# Tuning a nanobody against an iron-only hydrogenase system regulator

The starting design is a 125-residue nanobody for which modelling finds no dependable placement on its target, an iron-only hydrogenase system regulator from an unclassified Anaerotignum.

Target sequence (possibly a single domain): MSQAAIISVILKNPQESQSAFNAIVSEYHSTIQGRMGIPYKKGTIALISLIIVAQIDTINEFVGKVRNIENVVVNANIAEDNIN

Starting nanobody: EVQLLESGGGLVQPGGSLRLSCAASGRAFLIILMGWFRQAPGKGREFVATINRDDGSTYYGDSVKGRFTISRDNSKNTAYLQMNSLRAEDTAVYYCAATFVNINRVSNPELYPYWGQGTQVTVSS

Predicted complex (target, then binder):
């Protein structure tokens, strides 16, 4: 059963992590319903928000891969859990 | 990518105590919630307890609150369930479960993708 997740991502060093992050996003493109990102502090930090709809196993795989990148903070909350 | 192994189950008399352990291996540092569900014969999985590895927050099912204590050792990627004042209705297979995401409904087993194989706890005189 698919779940909706709201995911926040902070890249604390985008010069080193943006490419790896973008590769993961590309791998999971079919599950992403929305993405917004802005540079912060003159691009020394990137702030990213994602909405993903997938099975819980897939959401956990995505979060695990992103969290494994150096200098990345990720938080994922299940939106359907909050609605019910 | 993450494997969970329960231990510490066994046979105990009513009023007794047991301590369960769940050791996580692989990329265990990614776990945010680690906890326990149980399943008695002919019943669904019942939430027992879970602990947030980052902030230490604990959550308990109503049937075990006050009797069971969940704790963690992050250096060993291990959660412990201290079960005191055991009763016959605590008899079940106890499963360790884990997730990398924050969830509000911590008692919903569908939101935990990683599971151990289970350890039997039997409370009988």
């Amino acid at each position: 059963m698919s779940q909706a997740a709201i995911i926040s991502v902070i890249l604390k060093n985008p010069q080193e992590s943006q490419s790896a992050f973008n590769a993961i996003v590309s791998e999971y493109h079919s599950t992403i319903q929305g993405r917004m990102g802005i540079p912060y502090k003159k691009g020394t930090i990137a702030l990213i928000s994602l909405i993903i709809v997938a099975q819980i196993d897939t959401i956990n795989e995505f979060v695990g891969k992103v969290r494994n990148i150096e200098n990345v903070v990720v938080n994922a909350n299940i939106a359907e859990d909050n609605i019910n | 990518e993450v494997q969970l192994l329960e231990s510490g189950g066994g046979l105990v008399q009513p009023g007794g105590s047991l301590r369960l352990s769940c050791a996580a291996s692989g990329r265990a540092f990614l776990i945010i919630l680690m906890g326990w569900f149980r399943q008695a014969p002919g019943k669904g999985r019942e939430f027992v307890a879970t602990i947030n590895r980052d902030d230490g927050s604990t959550y308990y099912g109503d049937s075990v609150k006050g009797r069971f204590t969940i704790s963690r050792d992050n250096s060993k990627n291990t959660a412990y369930l201290q079960m005191n004042s055991l009763r016959a209705e605590d008899t079940a297979v106890y499963y360790c479960a884990a997730t990398f995401v924050n969830i509000n409904r911590v008692s919903n087993p569908e939101l935990y993708p990683y599971w151990g194989q289970g350890t039997q706890v039997t409370v009988s005189s």

All structures and binding effects here come from computation, not experiment. Numbering runs sequentially along each chain and follows no antibody scheme. Every swap is in the nanobody, and each mutant is compared with the parent sequence, the best design so far. Swaps carry forward only when they improve on it.

## 1. Position 100

Q: F100, in CDR3, has no known partners while the placement is uncertain. What does F100L do?

A: The swap is predicted to be harmless but no help, so F100 stays. With leucine, the nanobody still has no settled position.

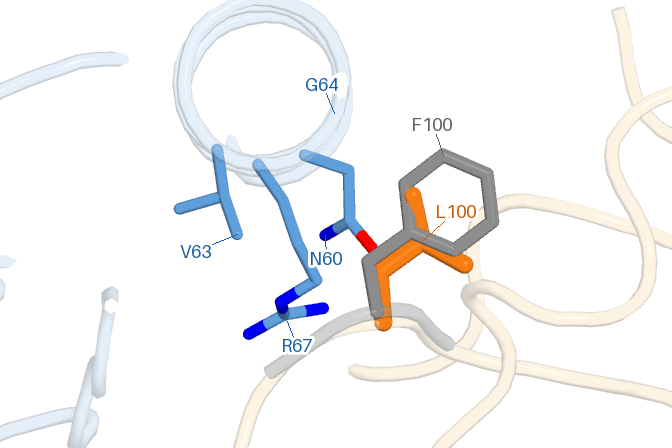
F100L near target N60, V63, G64 and R67, with the old side chain gray, the new one orange and target residues blue. Each close-up shows one of several predicted models, with close polar atoms joined by dashes; some don't hold up in repeat predictions, and the text doesn't count them.

## 2. Position 30

Q: L30, in CDR1, also has no assignable contacts. How does L30S fare?

A: It is predicted to stabilize the complex greatly and enters the parent sequence. The nanobody now docks, with the backbone of S30 hydrogen bonding to R67 on a target helix. Since the bond uses the backbone, serine's advantage may be its small size, which could let the loop approach.

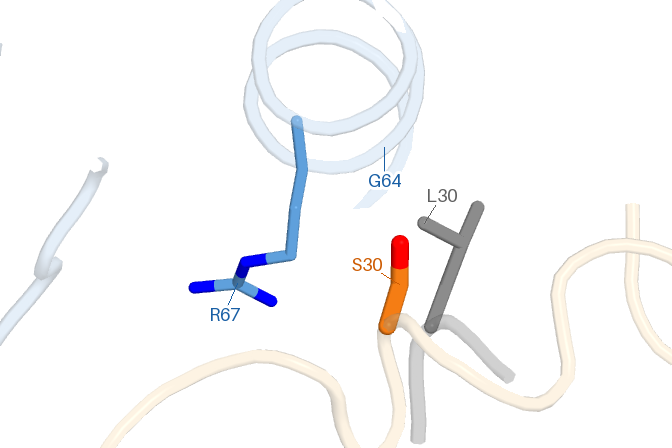
L30S beside target G64 and R67.

## 3. Positions 27 and 101

Q: R27 in CDR1 rests against target G64 and K65, and V101 in CDR3 against target A76 and I78. What follows from R27L with V101I?

A: The pair is computed to be strongly unfavorable. L27 meets target N68 instead, and I101 adds target V63. The nanobody's N104 and R105 gain hydrogen bonds around target D81, but its N102 and I103 lose contacts with the target strand at N77 and I78. The larger isoleucine may displace the loop, though either swap could be responsible.

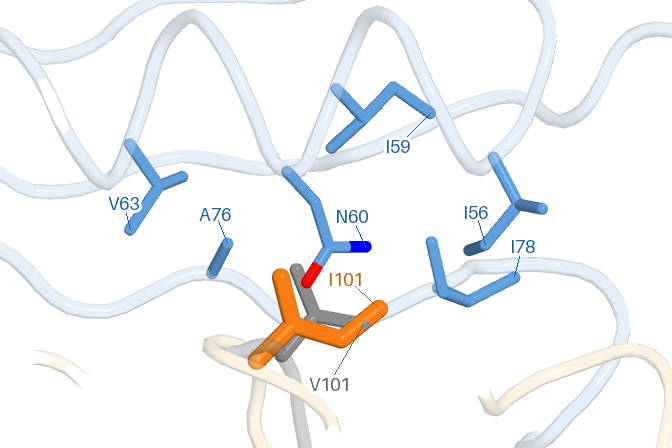
V101I among target I56, I59, N60, V63, A76 and I78.

## 4. Position 104

Q: N104, in CDR3, touches E80 in a target loop and hydrogen bonds to it through its backbone. What is the effect of N104P?

A: The predicted effect is positive, and P104 is kept. Proline gives up the hydrogen bond but lies against target I78, E80 and D81. Its ring probably offers broader contact while stiffening CDR3 in a suitable shape.

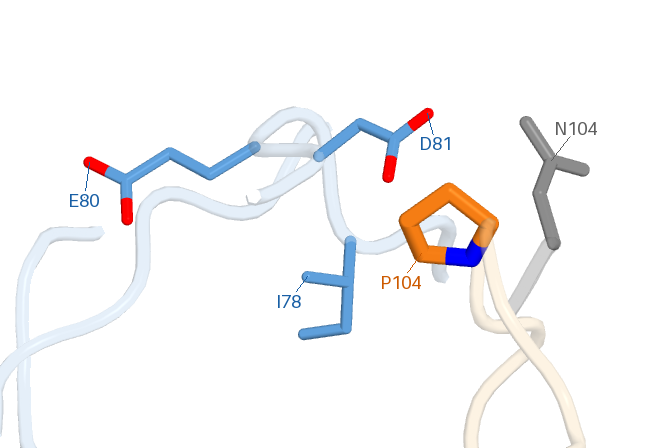
N104P against target I78, E80 and D81.

## 5. Positions 30 and 104

Q: S30 bonds to target R67 through its backbone, and P104 covers target I78, E80 and D81. What happens with S30D and P104Q?

A: This mutant is predicted to weaken binding sharply. D30 trades the backbone bond for a salt bridge with R67, and Q104 makes only a backbone hydrogen bond to E80. The nanobody's R105 shifts its salt bridge from target D81 to E80. The new charge pairs apparently fail to make up for what is lost, but the two swaps cannot be separated.

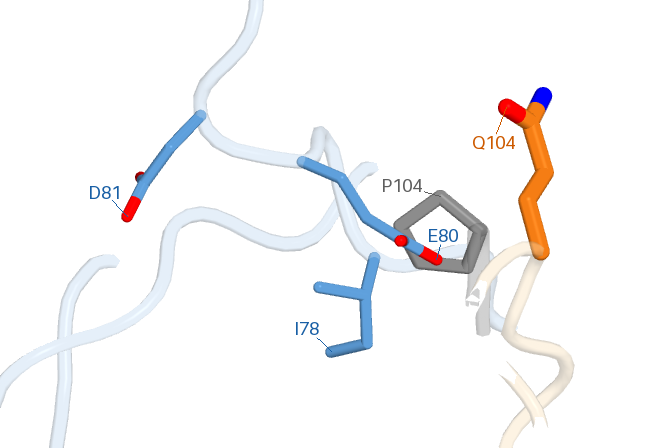
P104Q with target I78, E80 and D81.

## 6. Position 102

Q: N102, in CDR3, pairs backbone to backbone with target A76 and I78 and touches N77. Its side chain also bonds to the A76 backbone. How does N102D compare?

A: It is predicted to be very harmful. The backbone pairing survives, but the side chain now bonds to target N77 instead of A76. Asparagine can donate a hydrogen bond to a backbone carbonyl and charged aspartate cannot, which likely explains the cost.

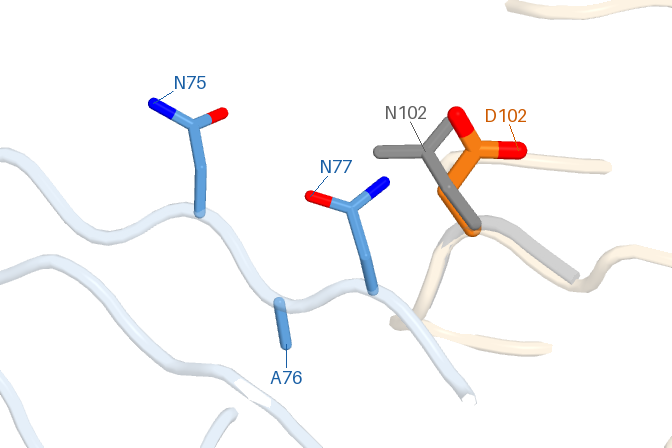
N102D alongside target N75, A76 and N77.

## 7. Positions 30 and 102

Q: S30 holds target R67, and N102 lies along the target strand from A76 to I78. What do S30Y and N102L bring?

A: Together they are predicted to destabilize the complex severely. Y30 keeps the backbone bond, leans on R67 and bonds to target N68, while the nanobody's R27 leaves target G64 and K65. L102 retains the strand pairing but cannot make the side-chain bond to A76. Crowding in CDR1, the missing amide or both may be at work.

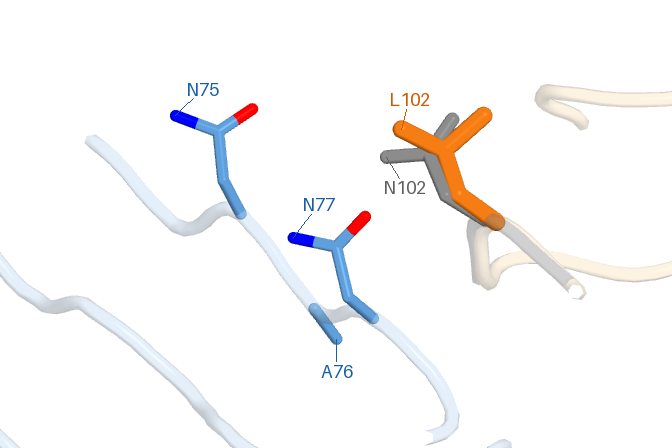
N102L alongside target N75, A76 and N77.

## 8. Positions 29 and 100

Q: F29 in CDR1 only grazes target N68. F100 lies on target N60 and G64, with backbone hydrogen bonds to N60 and R67. What comes of F29L plus F100Y?

A: The combination is predicted to be helpful, and both swaps join the parent sequence. L29 just brushes target R67, and Y100 keeps the contacts phenylalanine had. So little changes that the contacts neither explain the gain nor show which swap supplies it.

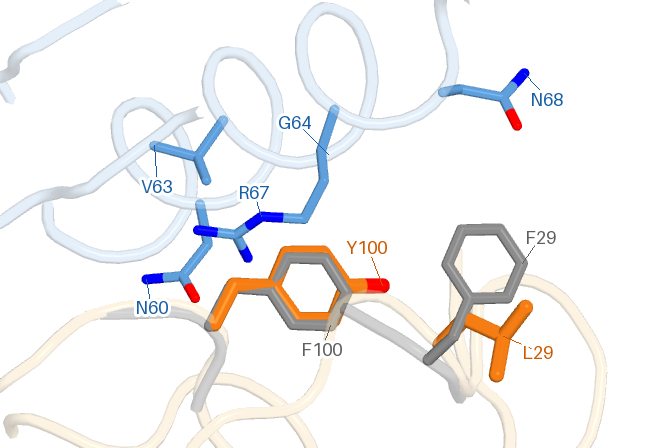
F100Y and F29L near target N60, V63, G64, R67 and N68.

## 9. Position 113

Q: P113, late in CDR3, sits against D57 and N60 on the target helix. Where does P113T lead?

A: The predicted effect is negative. Threonine keeps both contacts and adds hydrogen bonds to both residues, but the nanobody's framework residue E1 loses touch with target E61. Proline's rigidity may be worth more here than extra polar bonds.

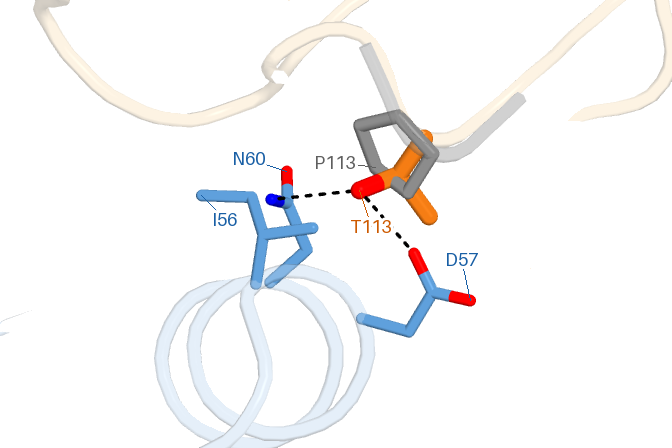
P113T facing target I56, D57 and N60.

## 10. Position 27

Q: R27 lies across target G64 and K65. What does R27H do?

A: It is predicted to weaken binding. Histidine makes only glancing contact with target N68, and nanobody E1 again parts from target E61. Arginine's long side chain seems to cover this stretch of helix in a way that neither histidine nor the earlier leucine does.

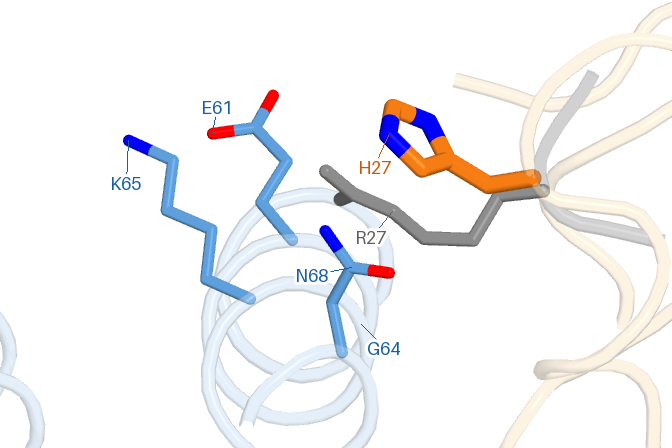
R27H near target E61, G64, K65 and N68.

## 11. Positions 108 and 113

Q: In CDR3, N108 hydrogen bonds to target D81, and P113 touches target D57 and N60. How do N108D and P113E fare?

A: They are computed to be highly unfavorable, leaving no reliable docking. Each puts a negative charge where the parent sequence meets a target aspartate. Repulsion is a plausible cause, although neither swap is tested alone.

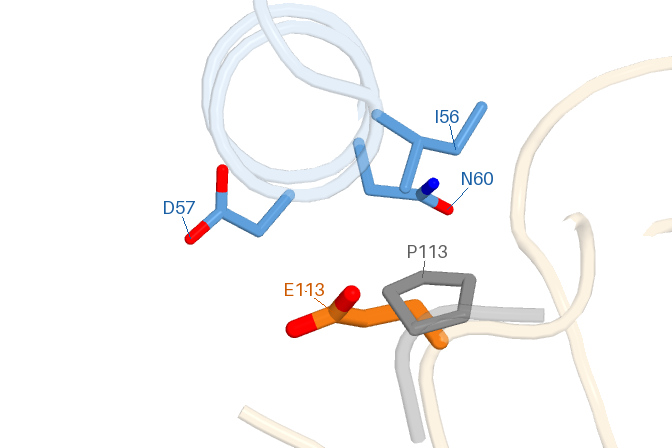
P113E with target I56, D57 and N60.

## 12. Positions 100 and 102

Q: Y100 contacts target N60, G64 and R67, and N102 bonds to target A76 and I78. What results from Y100F with N102D?

A: The predicted effect is strongly negative. F100 picks up target V63 but drops the backbone bond to R67, and nanobody E1 leaves target E61. D102 again redirects its side chain from A76 to target N77. Because N102D alone carries a large predicted penalty, this says little about the tyrosine hydroxyl.

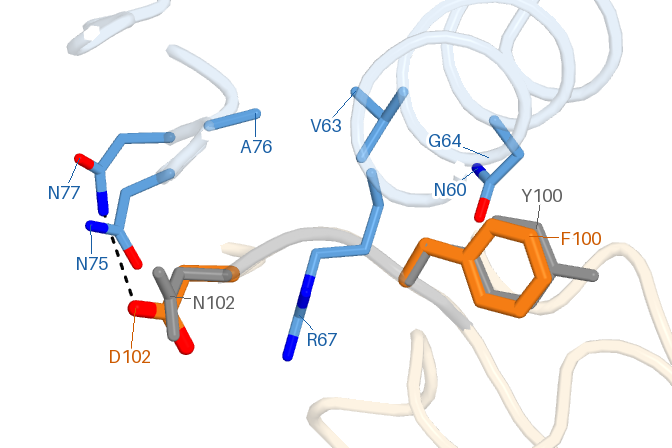
Y100F and N102D with target N60, V63, G64, R67, N75, A76 and N77.

## 13. Positions 100 and 102

Q: Starting from those same contacts with the target's helix and strand, what do Y100L and N102T do?

A: This mutant is predicted to destabilize the complex. L100 keeps both backbone bonds but no longer covers target G64. T102 keeps the strand pairing without the side-chain bond to A76. Nanobody R27 and S30 gain contacts with target G64 and R67, respectively, while the nanobody's E1 loses target E61. The missing ring and the missing amide could each contribute.

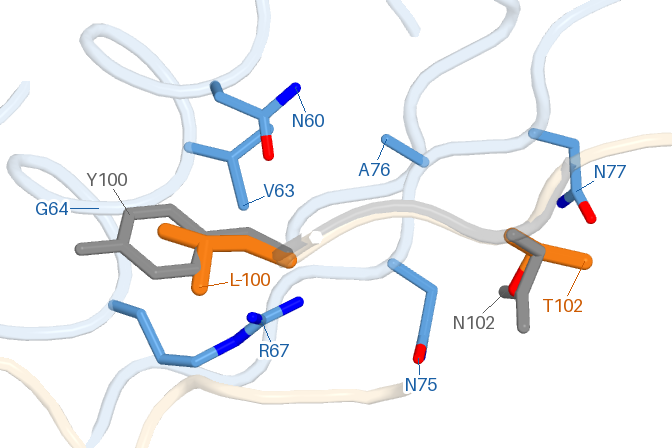
Y100L and N102T with target N60, V63, G64, R67, N75, A76 and N77.

## 14. Position 99

Q: T99, in CDR3, hydrogen bonds to target N60. What happens with T99R?

A: The swap is predicted to be very harmful, and the nanobody loses its defined position. Nanobody Y100, P113 and Y114 also gather around N60 in the parent sequence, so there may be no room for a long, charged side chain.

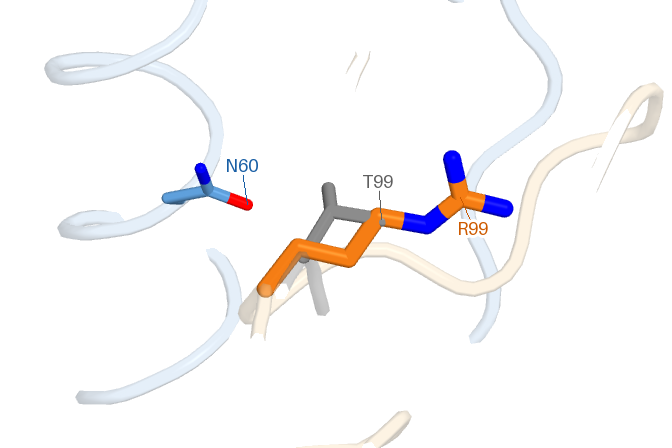
T99R next to target N60.

## 15. Position 101

Q: V101 now nestles against target V63, A76 and I78. What is the effect of V101T?

A: It is computed to be deeply unfavorable, with no trustworthy placement left. Threonine has nearly valine's shape but replaces a methyl with a hydroxyl. Burying that polar group among nonpolar side chains is the likely problem.

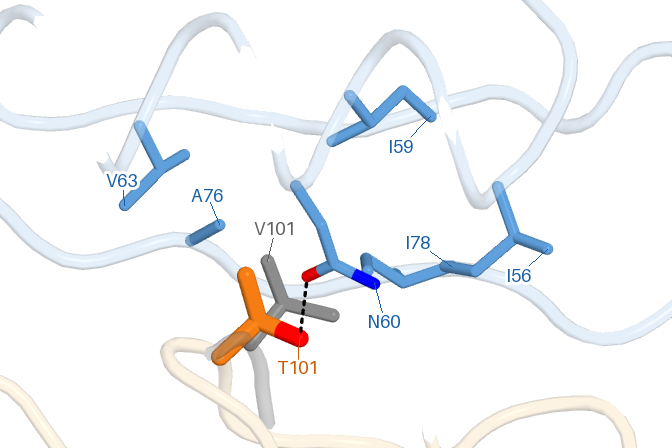
V101T among target I56, I59, N60, V63, A76 and I78.

## 16. Positions 101 and 102

Q: V101 occupies that nonpolar patch, and N102 pairs with the adjoining target strand. What follows from V101D with N102Y?

A: The pair is predicted to weaken binding drastically, and no convincing complex emerges. Aspartate would put a charge in the patch, and tyrosine would replace the amide that bonds to target A76. Either could be enough.

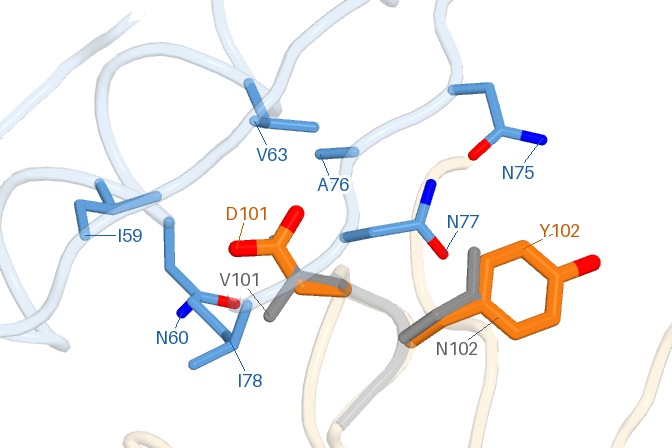
V101D and N102Y, laid onto the earlier design's pose, near target V63, A76, N77 and I78.

## What this target wants

The best design is the mutant from trial 8, carrying F29L, L30S, F100Y and N104P. It docks confidently and is predicted to bind far more strongly than the start.

Final nanobody: EVQLLESGGGLVQPGGSLRLSCAASGRALSIILMGWFRQAPGKGREFVATINRDDGSTYYGDSVKGRFTISRDNSKNTAYLQMNSLRAEDTAVYYCAATYVNIPRVSNPELYPYWGQGTQVTVSS

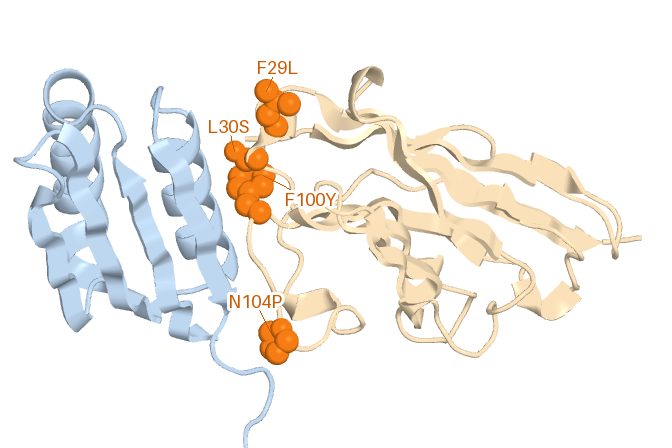
The final complex, with the target pale blue, the nanobody pale orange and side chains that differ from the start as orange spheres.

The predictions favor a binder whose CDR3 spans the target's helix, the strand at A76 to I78 and the acidic loop beyond. At the center, they favor a compact nonpolar valine at binder position 101, against target V63, A76 and I78. Next to it, asparagine at 102 adds a side-chain hydrogen bond to the backbone pairing.

Along the helix, the preferred binder residues are a long arginine at 27, a small serine at 30 and a small hydrogen-bonding threonine at 99. Tyrosine at 100 is favored in combination with leucine at 29. Prolines suit 104 and 113, and the binder's R105 and N108 supply polar partners for target D81.

The predictions argue against polarity at 101, bulk at 99, loss of the amide at 102 and, less certainly, acidic side chains facing target D57 or D81. They also give no reason to chase new hydrogen bonds or salt bridges at the expense of the existing fit.